Student: What is the target, and where does the binder sit?

Tutor: It is an NAD(P)-binding domain-containing protein from Streptococcus equinus, possibly just one domain. The binder, a nanobody, covers a helical surface and an adjoining strand.

Student: The target sequence is: MANISIFGKGNMAQALKARYEEAGNTVTLIGHEADALLGEIVILAVPYPAVDDILSKYASALNGKIVVDITNPLDFNTLCQL

The starting nanobody is: QVQLQESGGGLVQAGGSLRLSCAASGRTSSSYMMAWFRQTPGKEREFVAAITLSRDKPLYADSVKGRLTISRGNAKNTVSLQMNVLKPDDTAVYYCAAIQLVGLRLYSYWGQGTQVTVSS

Backbone model:
């Protein structure tokens, strides 16, 4: 049981939220107002141009977190095995 | 376990230029990005610029576009911030950060900062 934060609000982000909530996790979708506390697992469900913007802008808050970019097949495959 | 050392800060008149440098040492092979932030007393640290090390792709805060340029430095694991047409509002402590991805975990490391003071 984990606290999961997902950046993005598109179809993939909604599908991931539903899947992980069904597995018993707490899932929060993060928008532009993201002063919200981040969970231990952070999923980037955003278009490619936004990934680096998020990583740089939230570098301090992301320290020590598991971070998965769903556009990176290695990260996504590893996340699915968790 | 990355150490970061900023250099190049100082006092400069408005309209002038400075070039900041940041050298990373230690376990640098996992570095994904390097970035610059700045902070004035009483305010939160503000993002300035970042560069992805594999793609040399820069990112900038809107407030600094066109005046500040981030680039890879001459030495390995070094980044520079060229600061042109400096304004008194650019006065701050500038911090270098390194962002590492180790497996799925992200780690951020921060330097001690270098003071930039822009006088009118």
């Amino acid at each position: 049981m984990a606290n999961i934060s997902i950046f993005g609000k598109g179809n993939m982000a909604q599908a991931l939220k539903a899947r992980y909530e069904e597995a018993g996790n707490t899932v929060t979708l993060i928008g532009h107002e993201a002063d919200a506390l981040l969970g231990e697992i952070v999923i980037l469900a955003v278009p490619y141009p936004a990934v680096d913007d998020i990583l740089s802008k939230y570098a301090s808050a992301l320290n020590g977190k598991i971070v998965v970019d769903i556009t990176n097949p290695l990260d996504f495959n590893t996340l699915c095995q968790l | 376990q990355v150490q970061l050392q900023e250099s190049g800060g100082g006092l400069v008149q408005a309209g002038g230029s400075l070039r900041l440098s940041c050298a990373a040492s230690g376990r640098t092979s996992s570095s994904y990005m390097m970035a610059w932030f700045r902070q004035t007393p009483g305010k939160e640290r503000e993002f300035v610029a970042a560069i992805t090390l594999s793609r040399d792709k820069p990112l900038y805060a809107d407030s600094v576009k066109g005046r500040l340029t981030i680039s890879r430095g001459n030495a390995k694991n070094t980044v520079s911030l060229q600061m042109n047409v400096l304004k008194p509002d650019d006065t701050a402590v500038y911090y270098c950060a390194a962002i590492q991805l180790v497996g799925l975990r992200l780690y951020s490391y921060w330097g001690q900062g270098t003071q930039v003071t822009v006088s009118s």

How should I read the results?

Tutor: All structures and binding effects are a model's estimates, not measurements. Numbering is sequential along each chain, not by an antibody scheme. Edits are always to the binder, made on the best design so far.

Student: Does the mutant with L59E and R105L outperform the start?

Tutor: No, predicted binding is on par, so neither edit stays. Binder position 59 trades packing on target D52 for a like charge near D53. Binder L105 still touches target I66 but loses arginine's hydrogen bond to the G64 backbone. A new hydrogen bond from binder T52 to target D52 may compensate.

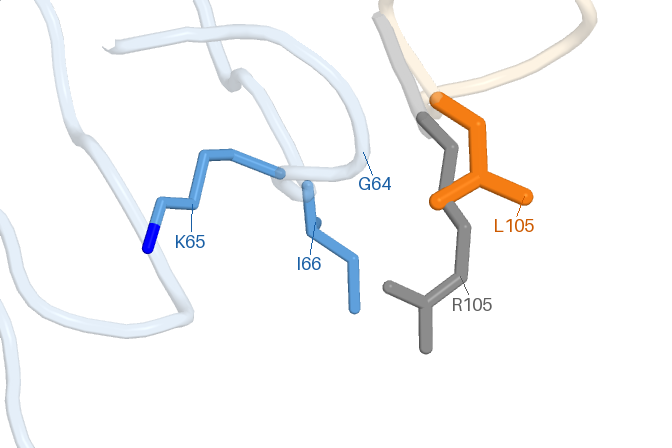
R105L beside target G64, K65 and I66, with the old side chain gray, the new orange and target residues blue. The close-ups each come from a single predicted structure, whose polar contacts are dashed; the text counts only contacts that most of the models share.

Student: Would Y32F with S108G be a gain or a loss?

Tutor: A large predicted loss, with no reliable placement. Both edits remove hydroxyls: binder Y32 hydrogen-bonds to target D52, and binder S108 to the backbone of target A59. Either could matter.

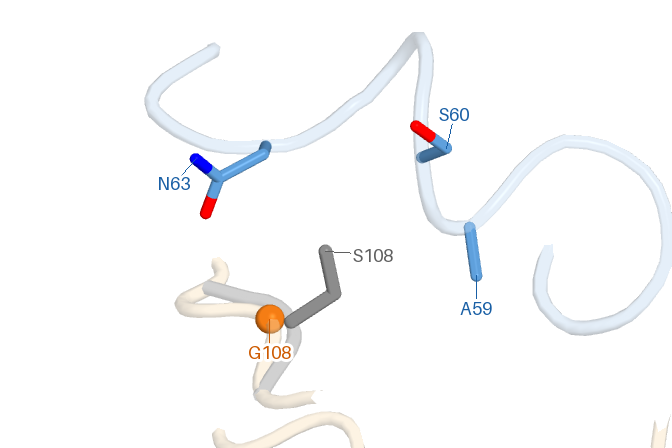
S108G laid onto the earlier pose, near target A59, S60 and N63.

Student: Would you expect M33A to destabilise the complex?

Tutor: Yes, severely, and the model cannot settle on a pose. M33 in CDR1 rests against target D52 and S56, and alanine is probably too short to fill that space.

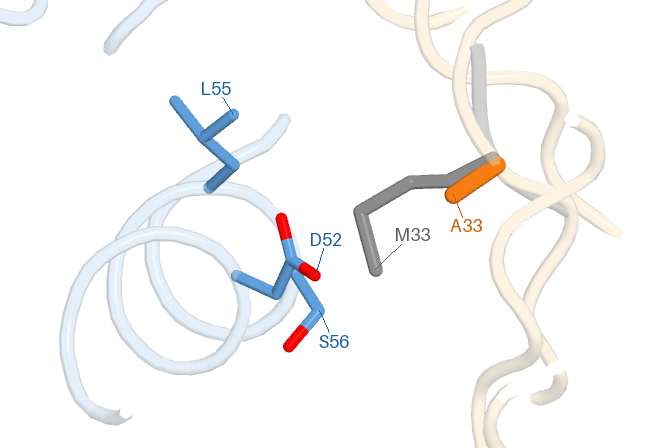
M33A laid onto the earlier pose, near target D52, L55 and S56.

Student: Should I worry about R55H with Y107G?

Tutor: Yes, predicted binding is far worse, and the pose is uncertain. Binder R55 has a salt bridge to target D52 and a hydrogen bond to Y48, while binder Y107 lies against target G64. Histidine is shorter and glycine more flexible, but their effects cannot be separated.

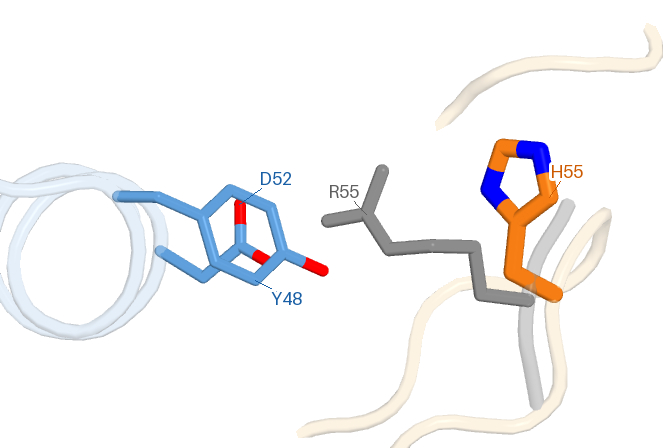
R55H laid onto the earlier pose, near target Y48 and D52.

Student: Is it correct that Y32H outperforms the start?

Tutor: Correct, as modelled, and it becomes the best design so far. Binder H32 keeps the hydrogen bond to target D52 but gives up tyrosine's packing on D52 and L55. The smaller polar ring may suit this acidic spot, though the contacts alone don't explain the gain.

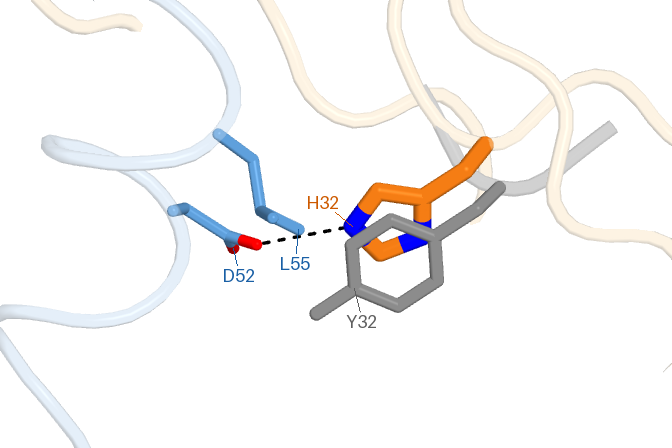
Y32H beside target D52 and L55.

Student: Is S108L a gain or a loss?

Tutor: A large computed loss, without a dependable pose. S108 in CDR3 sits against target A59 and hydrogen-bonds to its backbone. Leucine's side chain cannot make that bond and may crowd the spot.

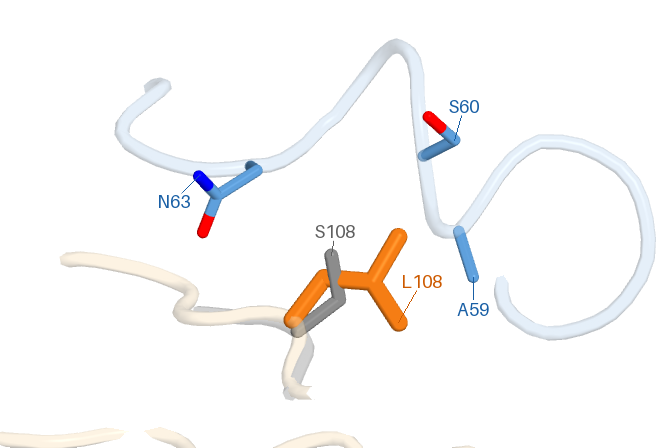
S108L laid onto the earlier pose, near target A59, S60 and N63.

Student: Would T52R with L104I destabilise the complex?

Tutor: No, predicted stability is about the same, and neither is kept. Binder R52 gains a salt bridge to target D52. Binder I104 retains the backbone bond to target V67 and packing on I66 and T78, but loses D75. The changes may cancel, or both be small.

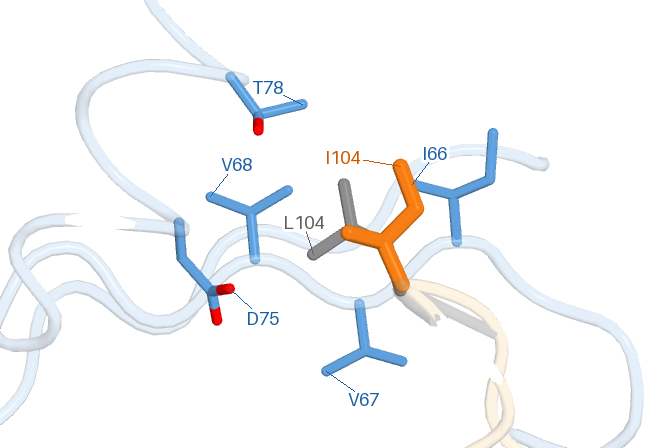
L104I among target I66, V67, V68, D75 and T78.

Student: I'm worried S31T with H32R might wreck binding. Should I be?

Tutor: No, binding is predicted to improve, and both carry forward. Binder R32 replaces the hydrogen bond to target D52 with a salt bridge and reaches L55, while binder L59 picks up target D53. Position 31 makes no lasting contact either way, so the long, positive arginine is the likelier cause, though it is not tested alone.

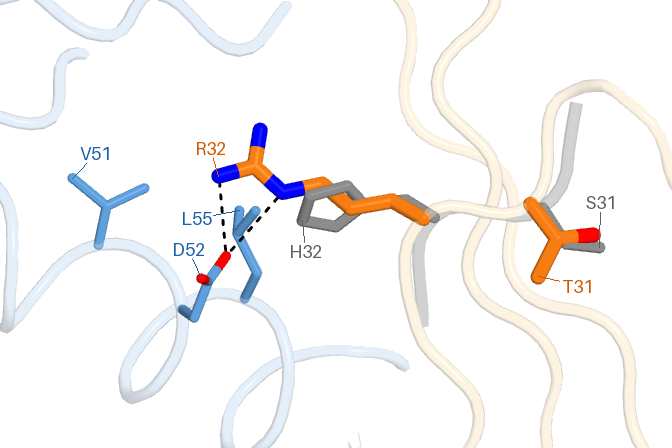
H32R and S31T with target V51, D52 and L55.

Student: Does the mutant with R32K, L59A and I99L beat the best design so far?

Tutor: No, it is predicted to fall far short, with no trustworthy pose. Lysine keeps the charge but lacks arginine's broad tip for target D52. Alanine shortens a side chain touching target D52 and D53, and leucine reshapes one touching target S56 and A59. Any could be responsible.

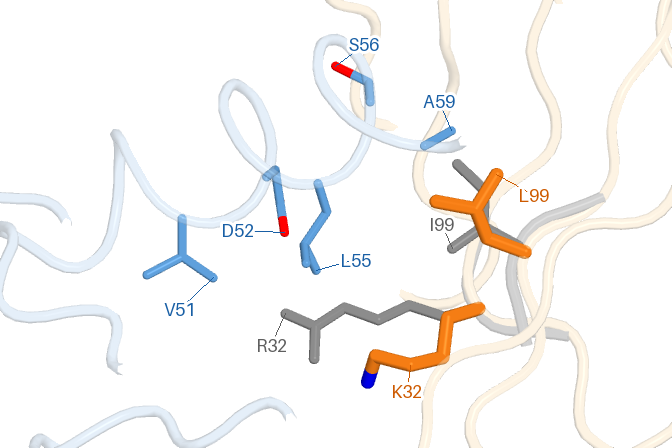
I99L and R32K with target V51, D52, L55, S56 and A59.

Student: Would Y107N be a gain or a loss?

Tutor: A predicted loss. The binder's tyrosine lies against target G64, whereas asparagine only grazes N63 and G64, presumably covering less surface.

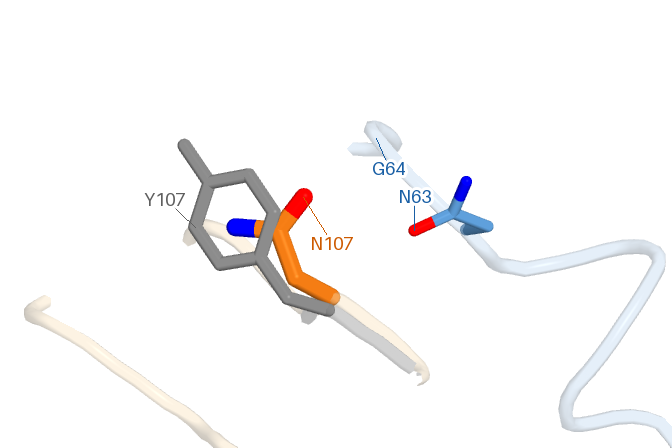
Y107N beside target N63 and G64.

Student: Would you expect R55G, G103N and L104I together to destabilise the complex?

Tutor: No, the model suggests they stabilise it, and all three carry forward. Binder I104 keeps target I66, D75 and T78 and adds the hydrophobic L79 and L82, while binder N103 brushes target T78 and L82. Binder R55 by now only skims target Y48, so removing it probably costs little. Packing on target G64 passes from binder Y107 to R105. Wider hydrophobic contact may explain the gain, but L104I brings none alongside T52R, so credit belongs to the combination.

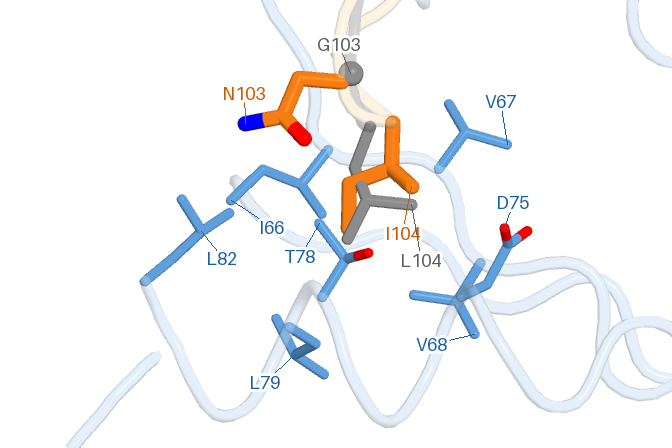
L104I and G103N with target I66, V67, V68, D75, T78, L79 and L82.

Student: Should I worry about I99P?

Tutor: Yes, predicted binding worsens sharply, and no clear pose emerges. Binder I99 contacts target S56 and A59. Proline restricts the backbone and removes its amide hydrogen, which may distort the base of CDR3.

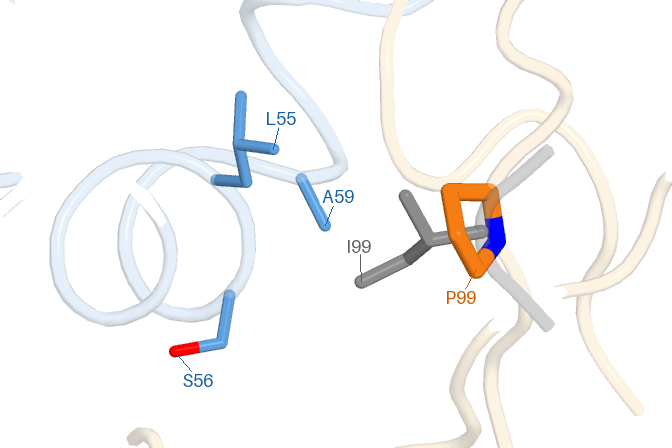
I99P laid onto the earlier pose, near target L55, S56 and A59.

Student: Does L106F outperform the best design so far?

Tutor: No, it is on par in the model, so leucine stays. Binder F106 keeps the backbone bonds to target G64 and K65 and packing on L62 and V67, adding L55, A59 and N63. Binder M33 and F37 also gain contacts, but binder R105 loses its hold on target G64, perhaps offsetting them.

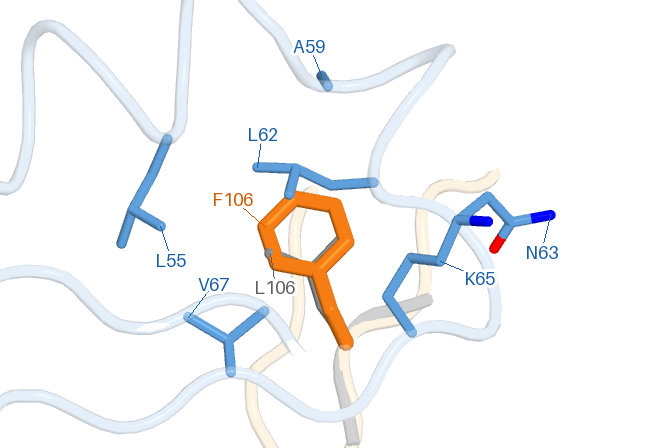
L106F among target L55, A59, L62, N63, K65 and V67.

Student: Is L106A with S108Y a gain or a loss?

Tutor: A large predicted loss. Binder A106 keeps its backbone bonds but no longer reaches target L62 and V67. Binder Y108 touches target A59, L62 and N63 and bonds to the backbone of L55 instead of A59. Binder F37 gains contact, while M33, I99 and R105 lose some. An emptied hydrophobic patch and a bulky tyrosine are both plausible causes.

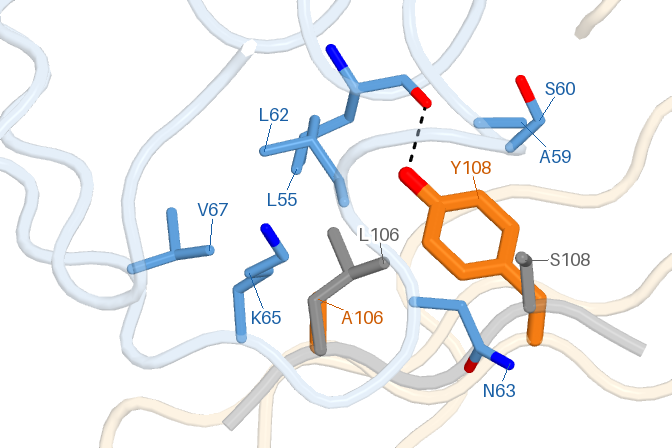
L106A and S108Y with target L55, A59, S60, L62, N63, K65 and V67.

Student: Would M33G with D56G destabilise the complex?

Tutor: Yes, it is predicted to be less stable. Binder G33 loses target D52 and S56, while binder position 56 has no stable contact either way. The pose shifts: binder R32 gains target Y48 and V51, but binder F47 and L59 lose their packing. This fits methionine helping to seat the binder.

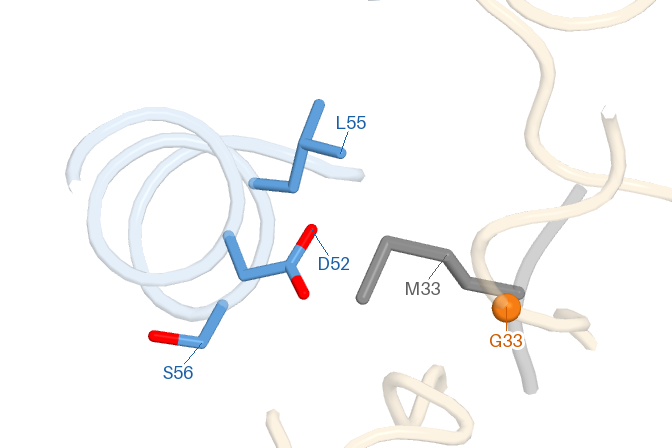
M33G beside target D52, L55 and S56.

Student: Should I worry about combining R105G, Y107H and S108W?

Tutor: Yes, expected binding is far worse, with no convincing placement. Glycine removes the side chain engaging target G64 and I66, and tryptophan puts bulk where serine bonds to target A59. Binder Y107 only grazes target N63, so that edit may matter less.

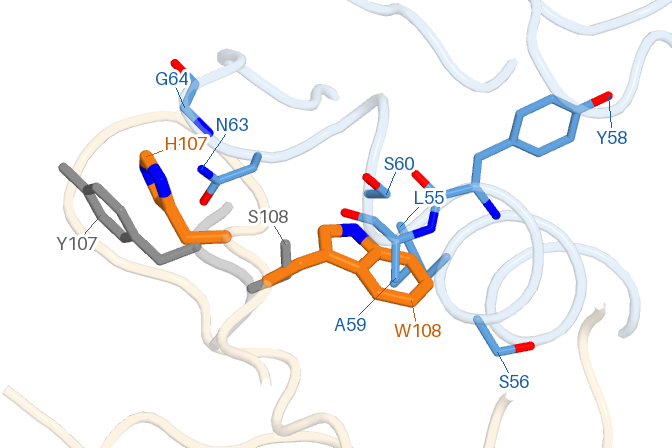
S108W and Y107H laid onto the earlier pose, near target L55, S56, Y58, A59, S60, N63 and G64.

Student: Is it correct that L106R outperforms the best design so far?

Tutor: No, it greatly underperforms in the prediction, and its pose is unresolved. Burying a charge against the hydrophobic target L62 and V67 is probably costly.

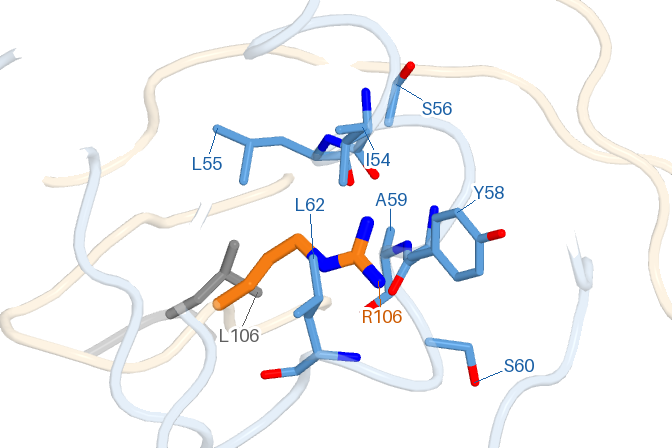
L106R laid onto the earlier pose, near target I54, L55, S56, Y58, A59, S60 and L62.

Student: Which design is best overall?

Tutor: The one carrying S31T, Y32R, R55G, G103N and L104I. It is predicted to bind far better than the start, with a confidently modelled interface.

Its sequence is: QVQLQESGGGLVQAGGSLRLSCAASGRTSSTRMMAWFRQTPGKEREFVAAITLSGDKPLYADSVKGRLTISRGNAKNTVSLQMNVLKPDDTAVYYCAAIQLVNIRLYSYWGQGTQVTVSS

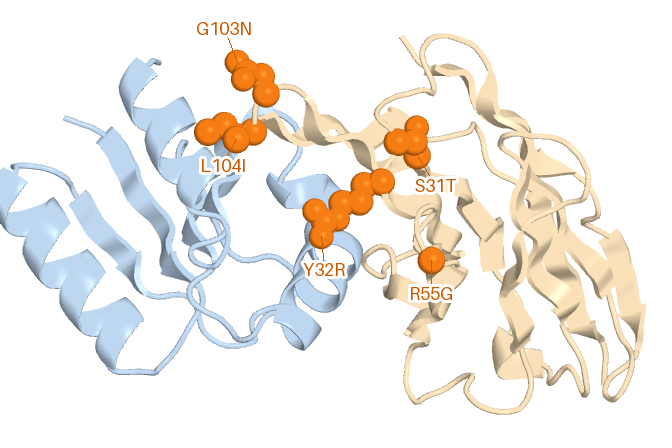
The final complex, with the target pale blue, the binder pale orange and side chains that differ from the start as orange spheres.

Student: So what does this target want from a binder?

Tutor: Around target D52, the predictions favor arginine at binder position 32 for a salt bridge, with binder M33, L59 and I99 packing along the same helix.

Along the target strand, they favor backbone hydrogen bonds from binder positions 104 and 106, both with hydrophobic side chains. Isoleucine at 104 reaches from target I66 to L79 and L82, and leucine or phenylalanine at 106 covers target L62 and V67. They also favor a small hydrogen-bonding serine at binder 108: every mutant replacing it fares far worse, though only leucine is tested alone.

In the binder, they disfavor trimming M33, proline at 99, a positive charge at 106, asparagine at 107 and bulk at 108. Extra contacts alone do not guarantee better predicted binding.